# Editing a nanobody against SecB

The target is the preprotein translocase subunit SecB from Bacteroidota.

Target sequence: MNKDVAFKFESYQFDKVSINFQNLSSENLNINFKPSGIFKKDESEFALSIIFTADTEENEQFIEVHSVAVFKFKNASSLDDIPSFFYRNAIAIFFPYLRAFVSLVSNQANHPAFLLPTLNLSDLEVPLKENTTIV

Starting nanobody, numbered sequentially along the chain: QVQLVESGGGLVQAGGSLRLSCAASGFTTSDRLTWWYRQAPGKEREWVAAIYQLTGPTWYADSVKGRFTISRDNAKNTVYLQMNSLKPEDTAVYYCNVLAPIGQYKLRFYWGQGTQVTVSA

Predicted structure:
Amino acid sequence: MNKDVAFKFESYQFDKVSINFQNLSSENLNINFKPSGIFKKDESEFALSIIFTADTEENEQFIEVHSVAVFKFKNASSLDDIPSFFYRNAIAIFFPYLRAFVSLVSNQANHPAFLLPTLNLSDLEVPLKENTTIV
Amino acid sequence: QVQLVESGGGLVQAGGSLRLSCAASGFTTSDRLTWWYRQAPGKEREWVAAIYQLTGPTWYADSVKGRFTISRDNAKNTVYLQMNSLKPEDTAVYYCNVLAPIGQYKLRFYWGQGTQVTVSA
């Protein structure tokens, strides 16, 4: 049964930040988000990992950020207990924090802030679900 | 067709003021970050000021803080750079630049042609 599927955003952290301002000469940037998840059944805890990259068309890295966002479920004990809307909503809940962090770091490097636009990331739901493991 | 056009440059004496404009066309939203850069003869291009047009946060290089103010008028799709207390060291071609989405997961930098600012002693 899925009536105990309430969850809350508990915490987040950033584990790697790389910015190569020398690569700003390119007109186009390709951005990418690689989501993955670890569900800890004994804690009813989901750790969402997102690797954000921005690269030139020549595949020269401009930005790479590794992040983790932690969500707690009330009574989930298996992947089947996790509603599919969680995967989309978790990304949408966390994205503003990732966006703010990238802006802050780029600004503190005494370069113009790099600010991600508002994005619809609903297409990351399936990749996140497919790259989620239970421990 | 996305285009940026700078205007408002000219010759001014030290201590004077100029207001530069960056008029944008072809954008469908205010959700963009606009920079002003400048390049003096024989020097590398340097950033000057930036604004996030949707919500209004601004950033300034240390060399212009307190003297320059960036602002926007989203109804006119225009960003301004008010330059006060101008110094000969501010002599440069001033460019505006926008980072904007051009598709899902792709961004592009757009540049204007530049406008000359000359500050005489």

Every structure and binding outcome here comes from computation, and none has been measured.

## G103A

What happens when Gly103 in the nanobody's CDR3 becomes alanine? Predicted binding is improved. Neither residue makes a lasting contact with SecB, so the contacts do not explain the gain. Alanine restricts the backbone more than glycine and may help the loop hold its shape. The edit joins the parent sequence, the best design so far and the basis for the next variant.

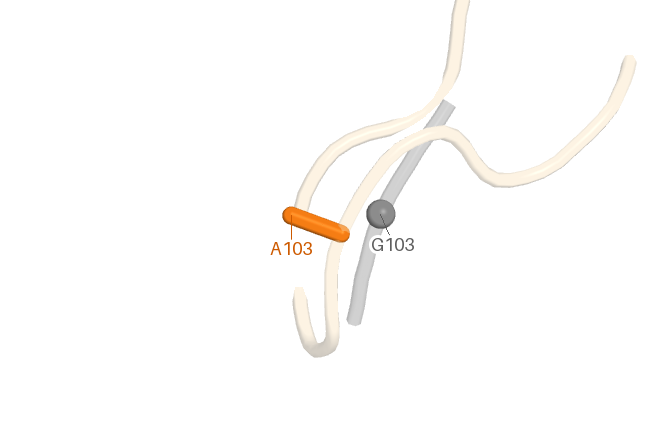
G103A has no target residue near enough to draw; close-ups show the old side chain in gray, the new one in orange and target residues in blue. Dashes in these pictures mark polar contacts in a single prediction; the text follows the consensus of the predictions, so the two can differ.

## D31L, R108Y and F109Y

How does the nanobody fare with D31L in CDR1 and R108Y and F109Y in CDR3? It is predicted to bind much more weakly. In the parent, Asp31 forms a salt bridge with target Arg99 and a hydrogen bond with target Thr118, while Arg108 hydrogen bonds to target Asn28. Binder Phe109 rests against target Leu24 and Leu29 and pairs its backbone with Glu27.

Leucine cannot supply Asp31's charge, which may matter, but the variant has no reliable modelled placement and no single edit can be blamed. The parent stays.

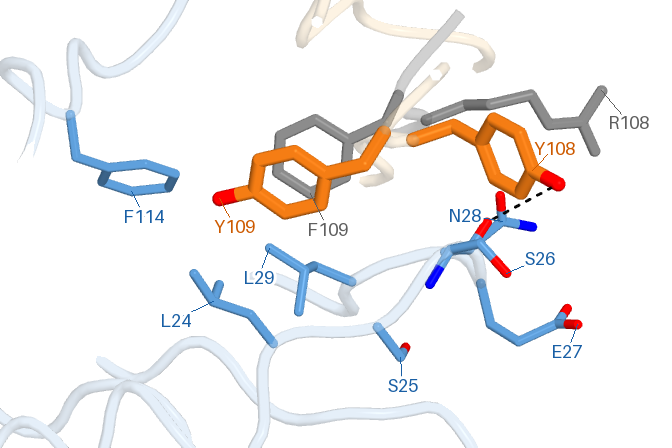
R108Y and F109Y are shown with target residues Leu24 through Leu29 and Phe114.

## Y52R

What does arginine do in place of Tyr52 in CDR2? The edit is predicted to be damaging. The tyrosine lies against target Leu115, whereas the arginine loses that contact and brings a positive charge close to target Arg99. Binder Trp35 also loses its hydrogen bond to the backbone of target Ala113. Repulsion and poorer packing plausibly contribute in this setting, and the edit is dropped.

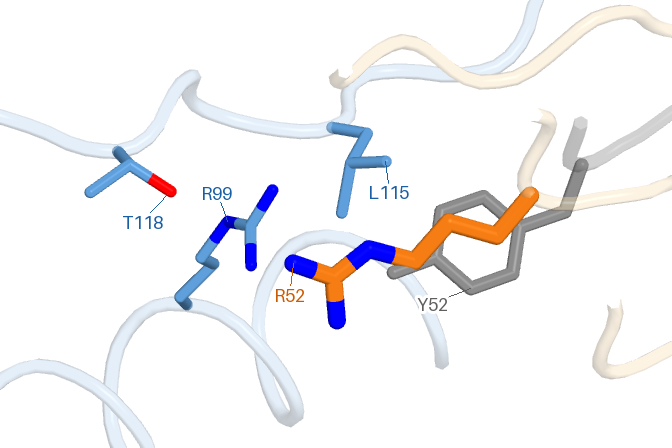
Y52R is shown with target Arg99, Leu115 and Thr118.

## Y52F, I102L and F109Y

What follows from combining Y52F in CDR2 with I102L and F109Y in CDR3? Predicted binding is sharply reduced. In the parent, Tyr52 covers target Leu115, Ile102 only grazes target Asn28, and Phe109 meets target Leu24 and Leu29. Each edit is chemically modest, yet no dependable complex emerges, so the cause is unresolved. F109Y is shared with the earlier triple variant, which makes it a suspect without isolating it. None of these edits is kept.

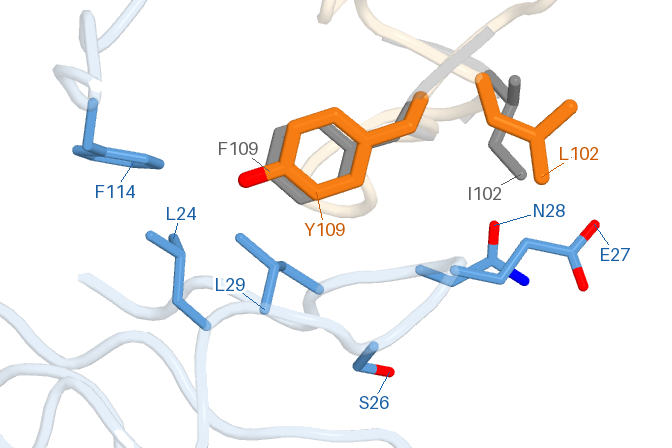
I102L and F109Y are shown with target Leu24, Ser26 through Leu29, and Phe114.

## L99G, I102L and L107D

How does CDR3 respond to L99G, I102L and L107D? Together they are predicted to be severely damaging. Binder Leu99 normally touches target Phe114, and Ile102 is peripheral. Binder Leu107 sits against target Ile31 and Pro117 while its backbone hydrogen bonds to Leu29 in a target strand.

Glycine removes one hydrophobic side chain and aspartate puts a charge in place of another, both likely poor matches for these nonpolar partners. The variant cannot be positioned with confidence, and the parent is retained.

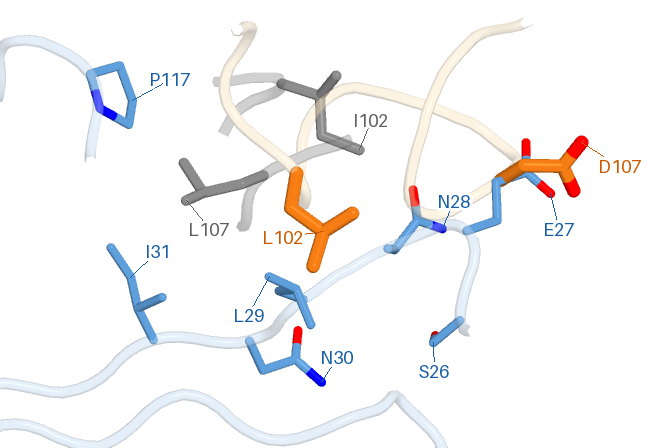
I102L and L107D, with the variant overlaid on the parent's pose, are shown with target Ser26 through Ile31 and Pro117.

## L107I

What if CDR3's Leu107 becomes its isomer, isoleucine? The variant is predicted to bind more weakly. Isoleucine keeps the backbone bond to target Leu29 and the contacts with Ile31 and Pro117. It even adds packing with Leu29, and binder Trp35 gains contact with target Ala113. These contacts do not account for the loss, though branching closer to the backbone may fit the site less comfortably. Leucine stays.

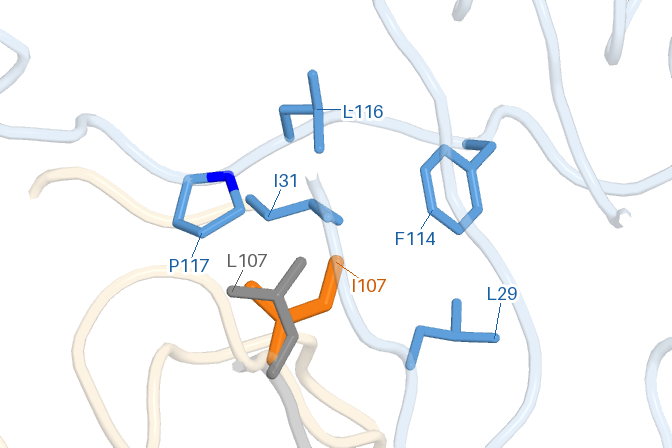
L107I is shown with target Leu29, Ile31, Phe114, Leu116 and Pro117.

## Y52R, Y105F and F109R

What comes of Y52R in CDR2 alongside Y105F and F109R in CDR3? The combination is predicted to be advantageous. Binder Arg109 keeps the backbone pairing with target Glu27 and trades phenylalanine's hydrophobic contacts for hydrogen bonds to the backbone of target Leu24 and Ser26. Binder Phe105 retains tyrosine's contacts with target Ile31 and Phe33 but loses those with Leu121 and Asp123. Binder Arg52 still approaches target Arg99, although this time it touches Leu115.

Elsewhere, binder Tyr37 gains a hydrogen bond to target Ser25, while binder Asp31 and Trp35 lose theirs to target Thr118 and Ala113. Since Y52R alone was unfavorable, the new bonds from position 109 are a plausible, unisolated source of the gain. All three edits enter the parent.

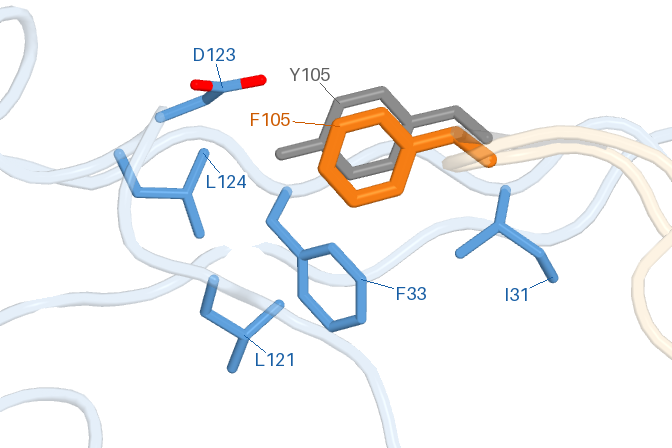
Y105F is shown with target Ile31, Phe33, Leu121, Asp123 and Leu124.

## L33G

What is the effect of replacing Leu33 in CDR1 with glycine? Predicted binding is reduced. The leucine contacts Pro112 and Leu115 in a target loop, and glycine keeps no stable contact there. Binder Asp31 also loses its salt bridge with target Arg99, and binder Tyr37 lets go of target Ser25. In this parent, nothing appears to make up for those losses, so the edit is set aside.

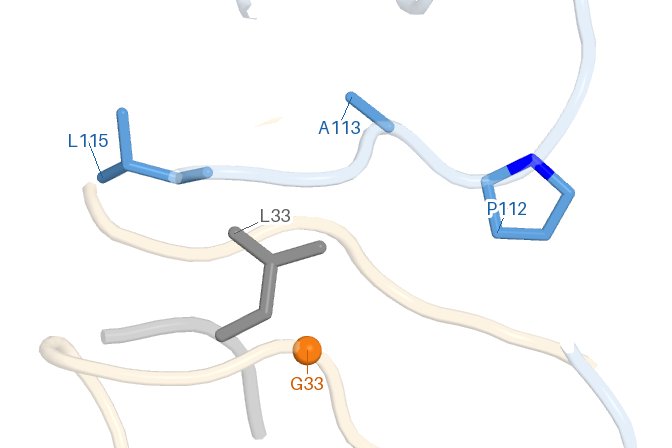
L33G is shown with target Pro112, Ala113 and Leu115.

## W35I and R109Y

How do W35I in CDR1 and R109Y in CDR3 perform together? The variant is predicted to bind far more weakly. The parent's Trp35 spans target Leu24 and Pro112, and its Arg109 bonds to the backbone of the target's Leu24–Glu27 loop. Isoleucine offers less surface than tryptophan, and tyrosine lacks arginine's charge and flexibility. Either could matter, but the model yields no trustworthy arrangement to inspect. The parent is unchanged.

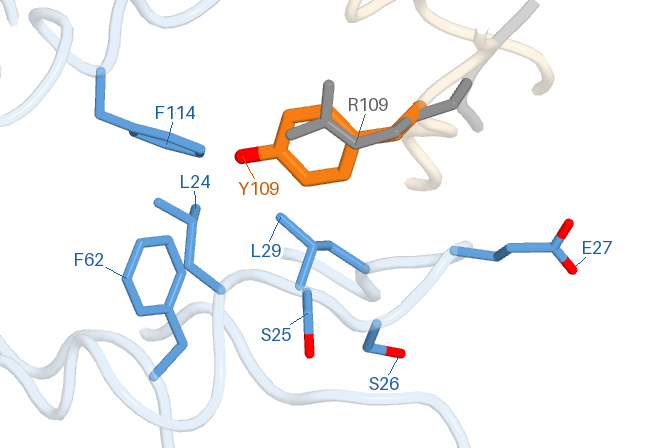
R109Y is shown with target Leu24 through Glu27, Leu29, Phe62 and Phe114.

## Q104H, L107W and R109S

What happens with Q104H, L107W and R109S, all in CDR3? Predicted binding is greatly reduced. In the parent, Gln104 hydrogen bonds to the backbone of target Asn120, Leu107 nestles among target Ile31, Phe114 and Pro117, and Arg109 reaches the backbone of target Leu24 and Ser26. Tryptophan may be too bulky for leucine's place, and serine too short for arginine's. With the variant's placement uncertain, these remain inferences, and the edits are discarded.

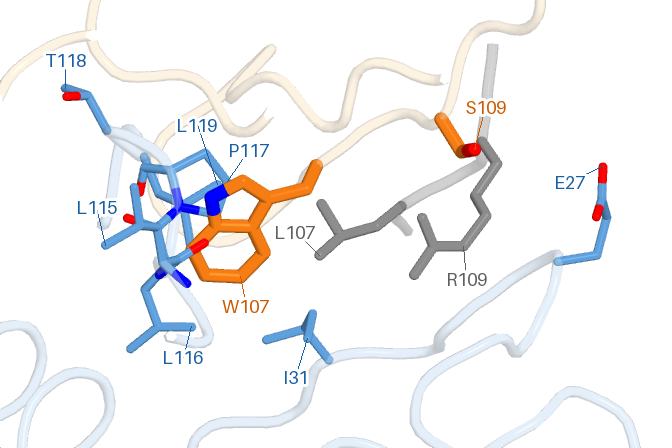
L107W and R109S, with the variant overlaid on the parent's pose, are shown with target Glu27, Ile31 and Leu115 through Leu119.

## R52Y, F105Y and R109K

What results from restoring both tyrosines with R52Y and F105Y while adding R109K? The nanobody is predicted to bind more tightly. Binder Tyr52 touches target Leu115 without placing a like charge beside Arg99, and binder Tyr105 recovers its contact with target Leu121 and its hydrogen bond to Asp123. Binder Lys109 bonds to the backbone of target Leu24 and Glu27. The pose shifts, moving binder Leu33 from target Pro112 toward Ala113 and Phe114, and binder Trp35 away from target Leu24 and Pro112.

This variant becomes the parent. It differs from the earlier G103A parent only by F109K, so that comparison does isolate lysine as preferable to phenylalanine, probably because it suits the exposed backbone of the target loop.

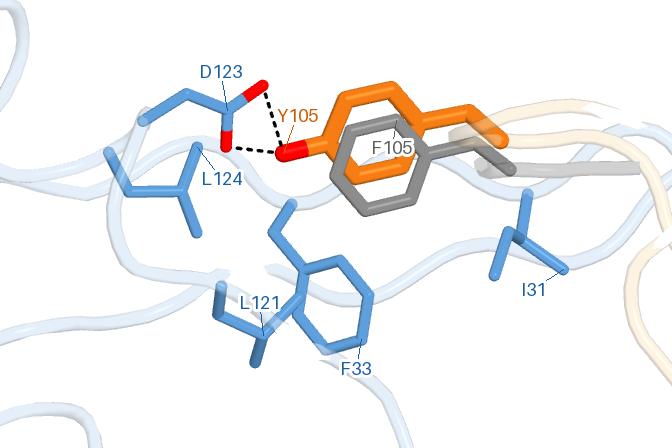
F105Y is shown with target Ile31, Phe33, Leu121, Asp123 and Leu124.

## A100S, Y105D and L107A

How does the design respond to A100S, Y105D and L107A in CDR3? The set is predicted to be highly damaging. Binder Ala100 only brushes target Pro117, but binder Tyr105 and Leu107 both lean on target Ile31, with further contacts to Phe33 and Pro117 respectively. The edits strip away much of that nonpolar surface, and aspartate could also repel target Asp123. No convincing bound structure is found to separate these effects, and the parent stands.

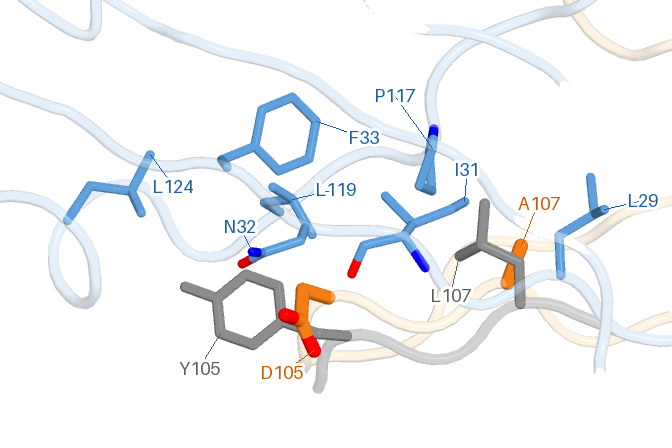
Y105D and L107A are shown with target Leu29, Ile31 through Phe33, Pro117, Leu119 and Leu124.

## L33G and Y105F

What happens when L33G in CDR1 is paired with Y105F in CDR3? Predicted binding is improved. Binder Gly33 gives up leucine's contacts with target Ala113 and Phe114 and only skims Leu115. Binder Phe105 holds target Ile31 and Phe33 but releases Leu121 and Asp123.

Binder Asp31 again loses its salt bridge with target Arg99, but now its backbone hydrogen bonds to target Thr118, and binder Arg32 settles against target Pro117. Glycine may let CDR1 approach this loop more closely. L33G alone was unfavorable in a different parent, so its effect seems to depend on context, and neither edit can take sole credit. Both are carried forward.

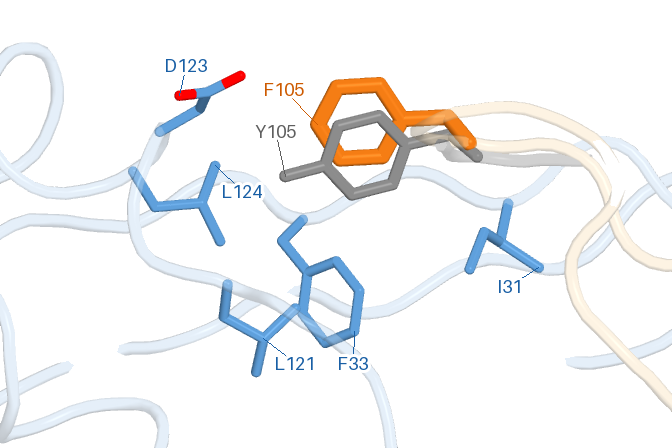
Y105F is shown with target Ile31, Phe33, Leu121, Asp123 and Leu124.

## Q53R, Q104D and L107G

What do Q53R in CDR2 and Q104D and L107G in CDR3 do together? Predicted binding is markedly reduced. The parent's Gln53 hydrogen bonds to target Arg99 and Thr118, so an arginine there risks repulsion. At binder position 104, aspartate may not reproduce glutamine's bond to the backbone of target Asn120, and Gly107 has no side chain to offer target Ile31 and Pro117. The modelled complex is too uncertain to tell which matters most, and the edits are not adopted.

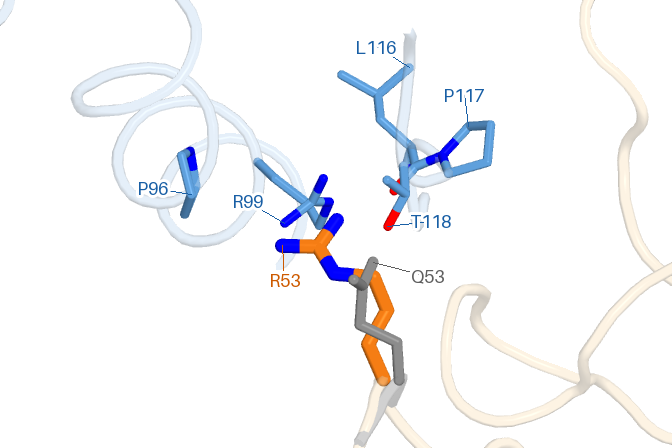
Q53R, with the variant overlaid on the parent's pose, is shown with target Pro96, Arg99 and Leu116 through Thr118.

## Q104N, K106N and K109I

How does the nanobody fare with Q104N, K106N and K109I in CDR3? It is predicted to bind much more weakly. Binder Asn104 bonds to target Asp123 in place of the Asn120 backbone, and binder Asn106 gains a hydrogen bond to target Asn30, which lysine only brushed. Binder Ile109 keeps the backbone pairing with target Glu27 but cannot make lysine's bonds to Leu24 and Ser26.

Target Arg99 also exchanges binder Gln53 for Tyr52 as its hydrogen-bond partner. The new bonds apparently fail to offset the lost ones, though no edit is isolated. The parent is kept.

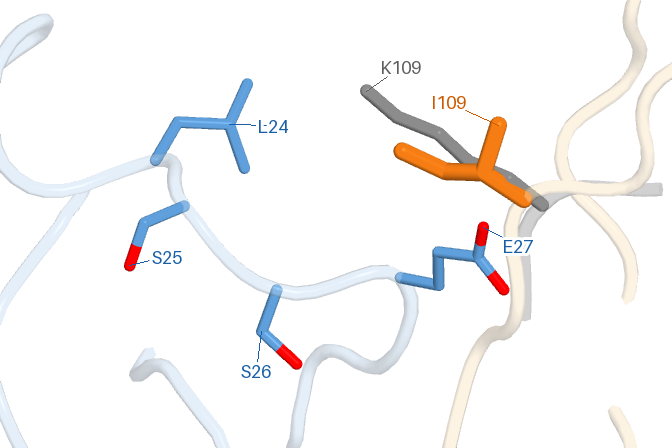
K109I is shown with target Leu24 through Glu27.

## The resulting design

The best design overall carries L33G, G103A, Y105F and F109K. It is predicted to bind far more tightly than the starting nanobody, with a confidently modelled interface.

Final sequence: QVQLVESGGGLVQAGGSLRLSCAASGFTTSDRGTWWYRQAPGKEREWVAAIYQLTGPTWYADSVKGRFTISRDNAKNTVYLQMNSLKPEDTAVYYCNVLAPIAQFKLRKYWGQGTQVTVSA

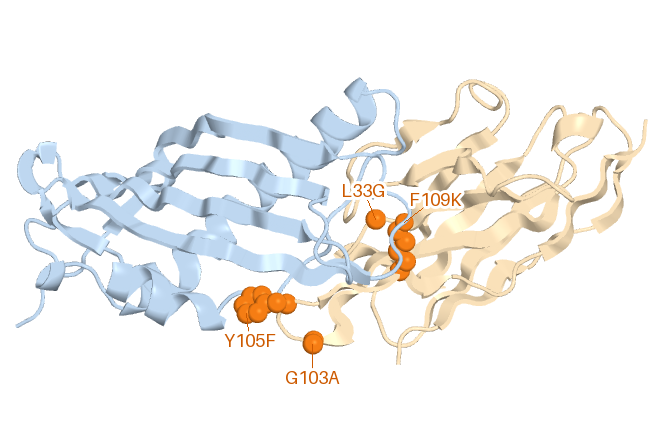
The whole final complex shows the target in pale blue, the binder in pale orange and the side chains that differ from the start as orange spheres.

## What SecB wants from a binder

The predictions favor a CDR3 that runs along the target's edge, pairing the backbones of binder residues 105, 107 and 109 with target Ile31, Leu29 and Glu27. Position 105 suits an aromatic ring, phenylalanine or tyrosine, against target Ile31 and Phe33. Position 107 favors leucine, and even isoleucine is predicted to bind more weakly. Position 109 favors a long, positive hydrogen-bond donor such as lysine for the backbone of target Leu24 and Ser26. Alanine is preferred to glycine at 103, and glutamine at 104 reaches target Asn120.

The target's Pro112–Leu119 loop calls for nonpolar and aromatic partners, supplied by binder Trp35, Trp47, Tyr52, Trp59, Leu99 and Pro101. Beside target Arg99, the predictions favor neutral side chains such as binder Tyr52 and Gln53. Glycine at binder position 33 is favored only in context, where the CDR1 backbone bonds to target Thr118.

The predictions argue against small, charged or bulky replacements at binder position 107, aspartate at 105, tyrosine, serine or isoleucine at 109, replacing Gln104, and added positive charge near target Arg99. Most of these edits appear only in combinations, so each individual warning is tentative.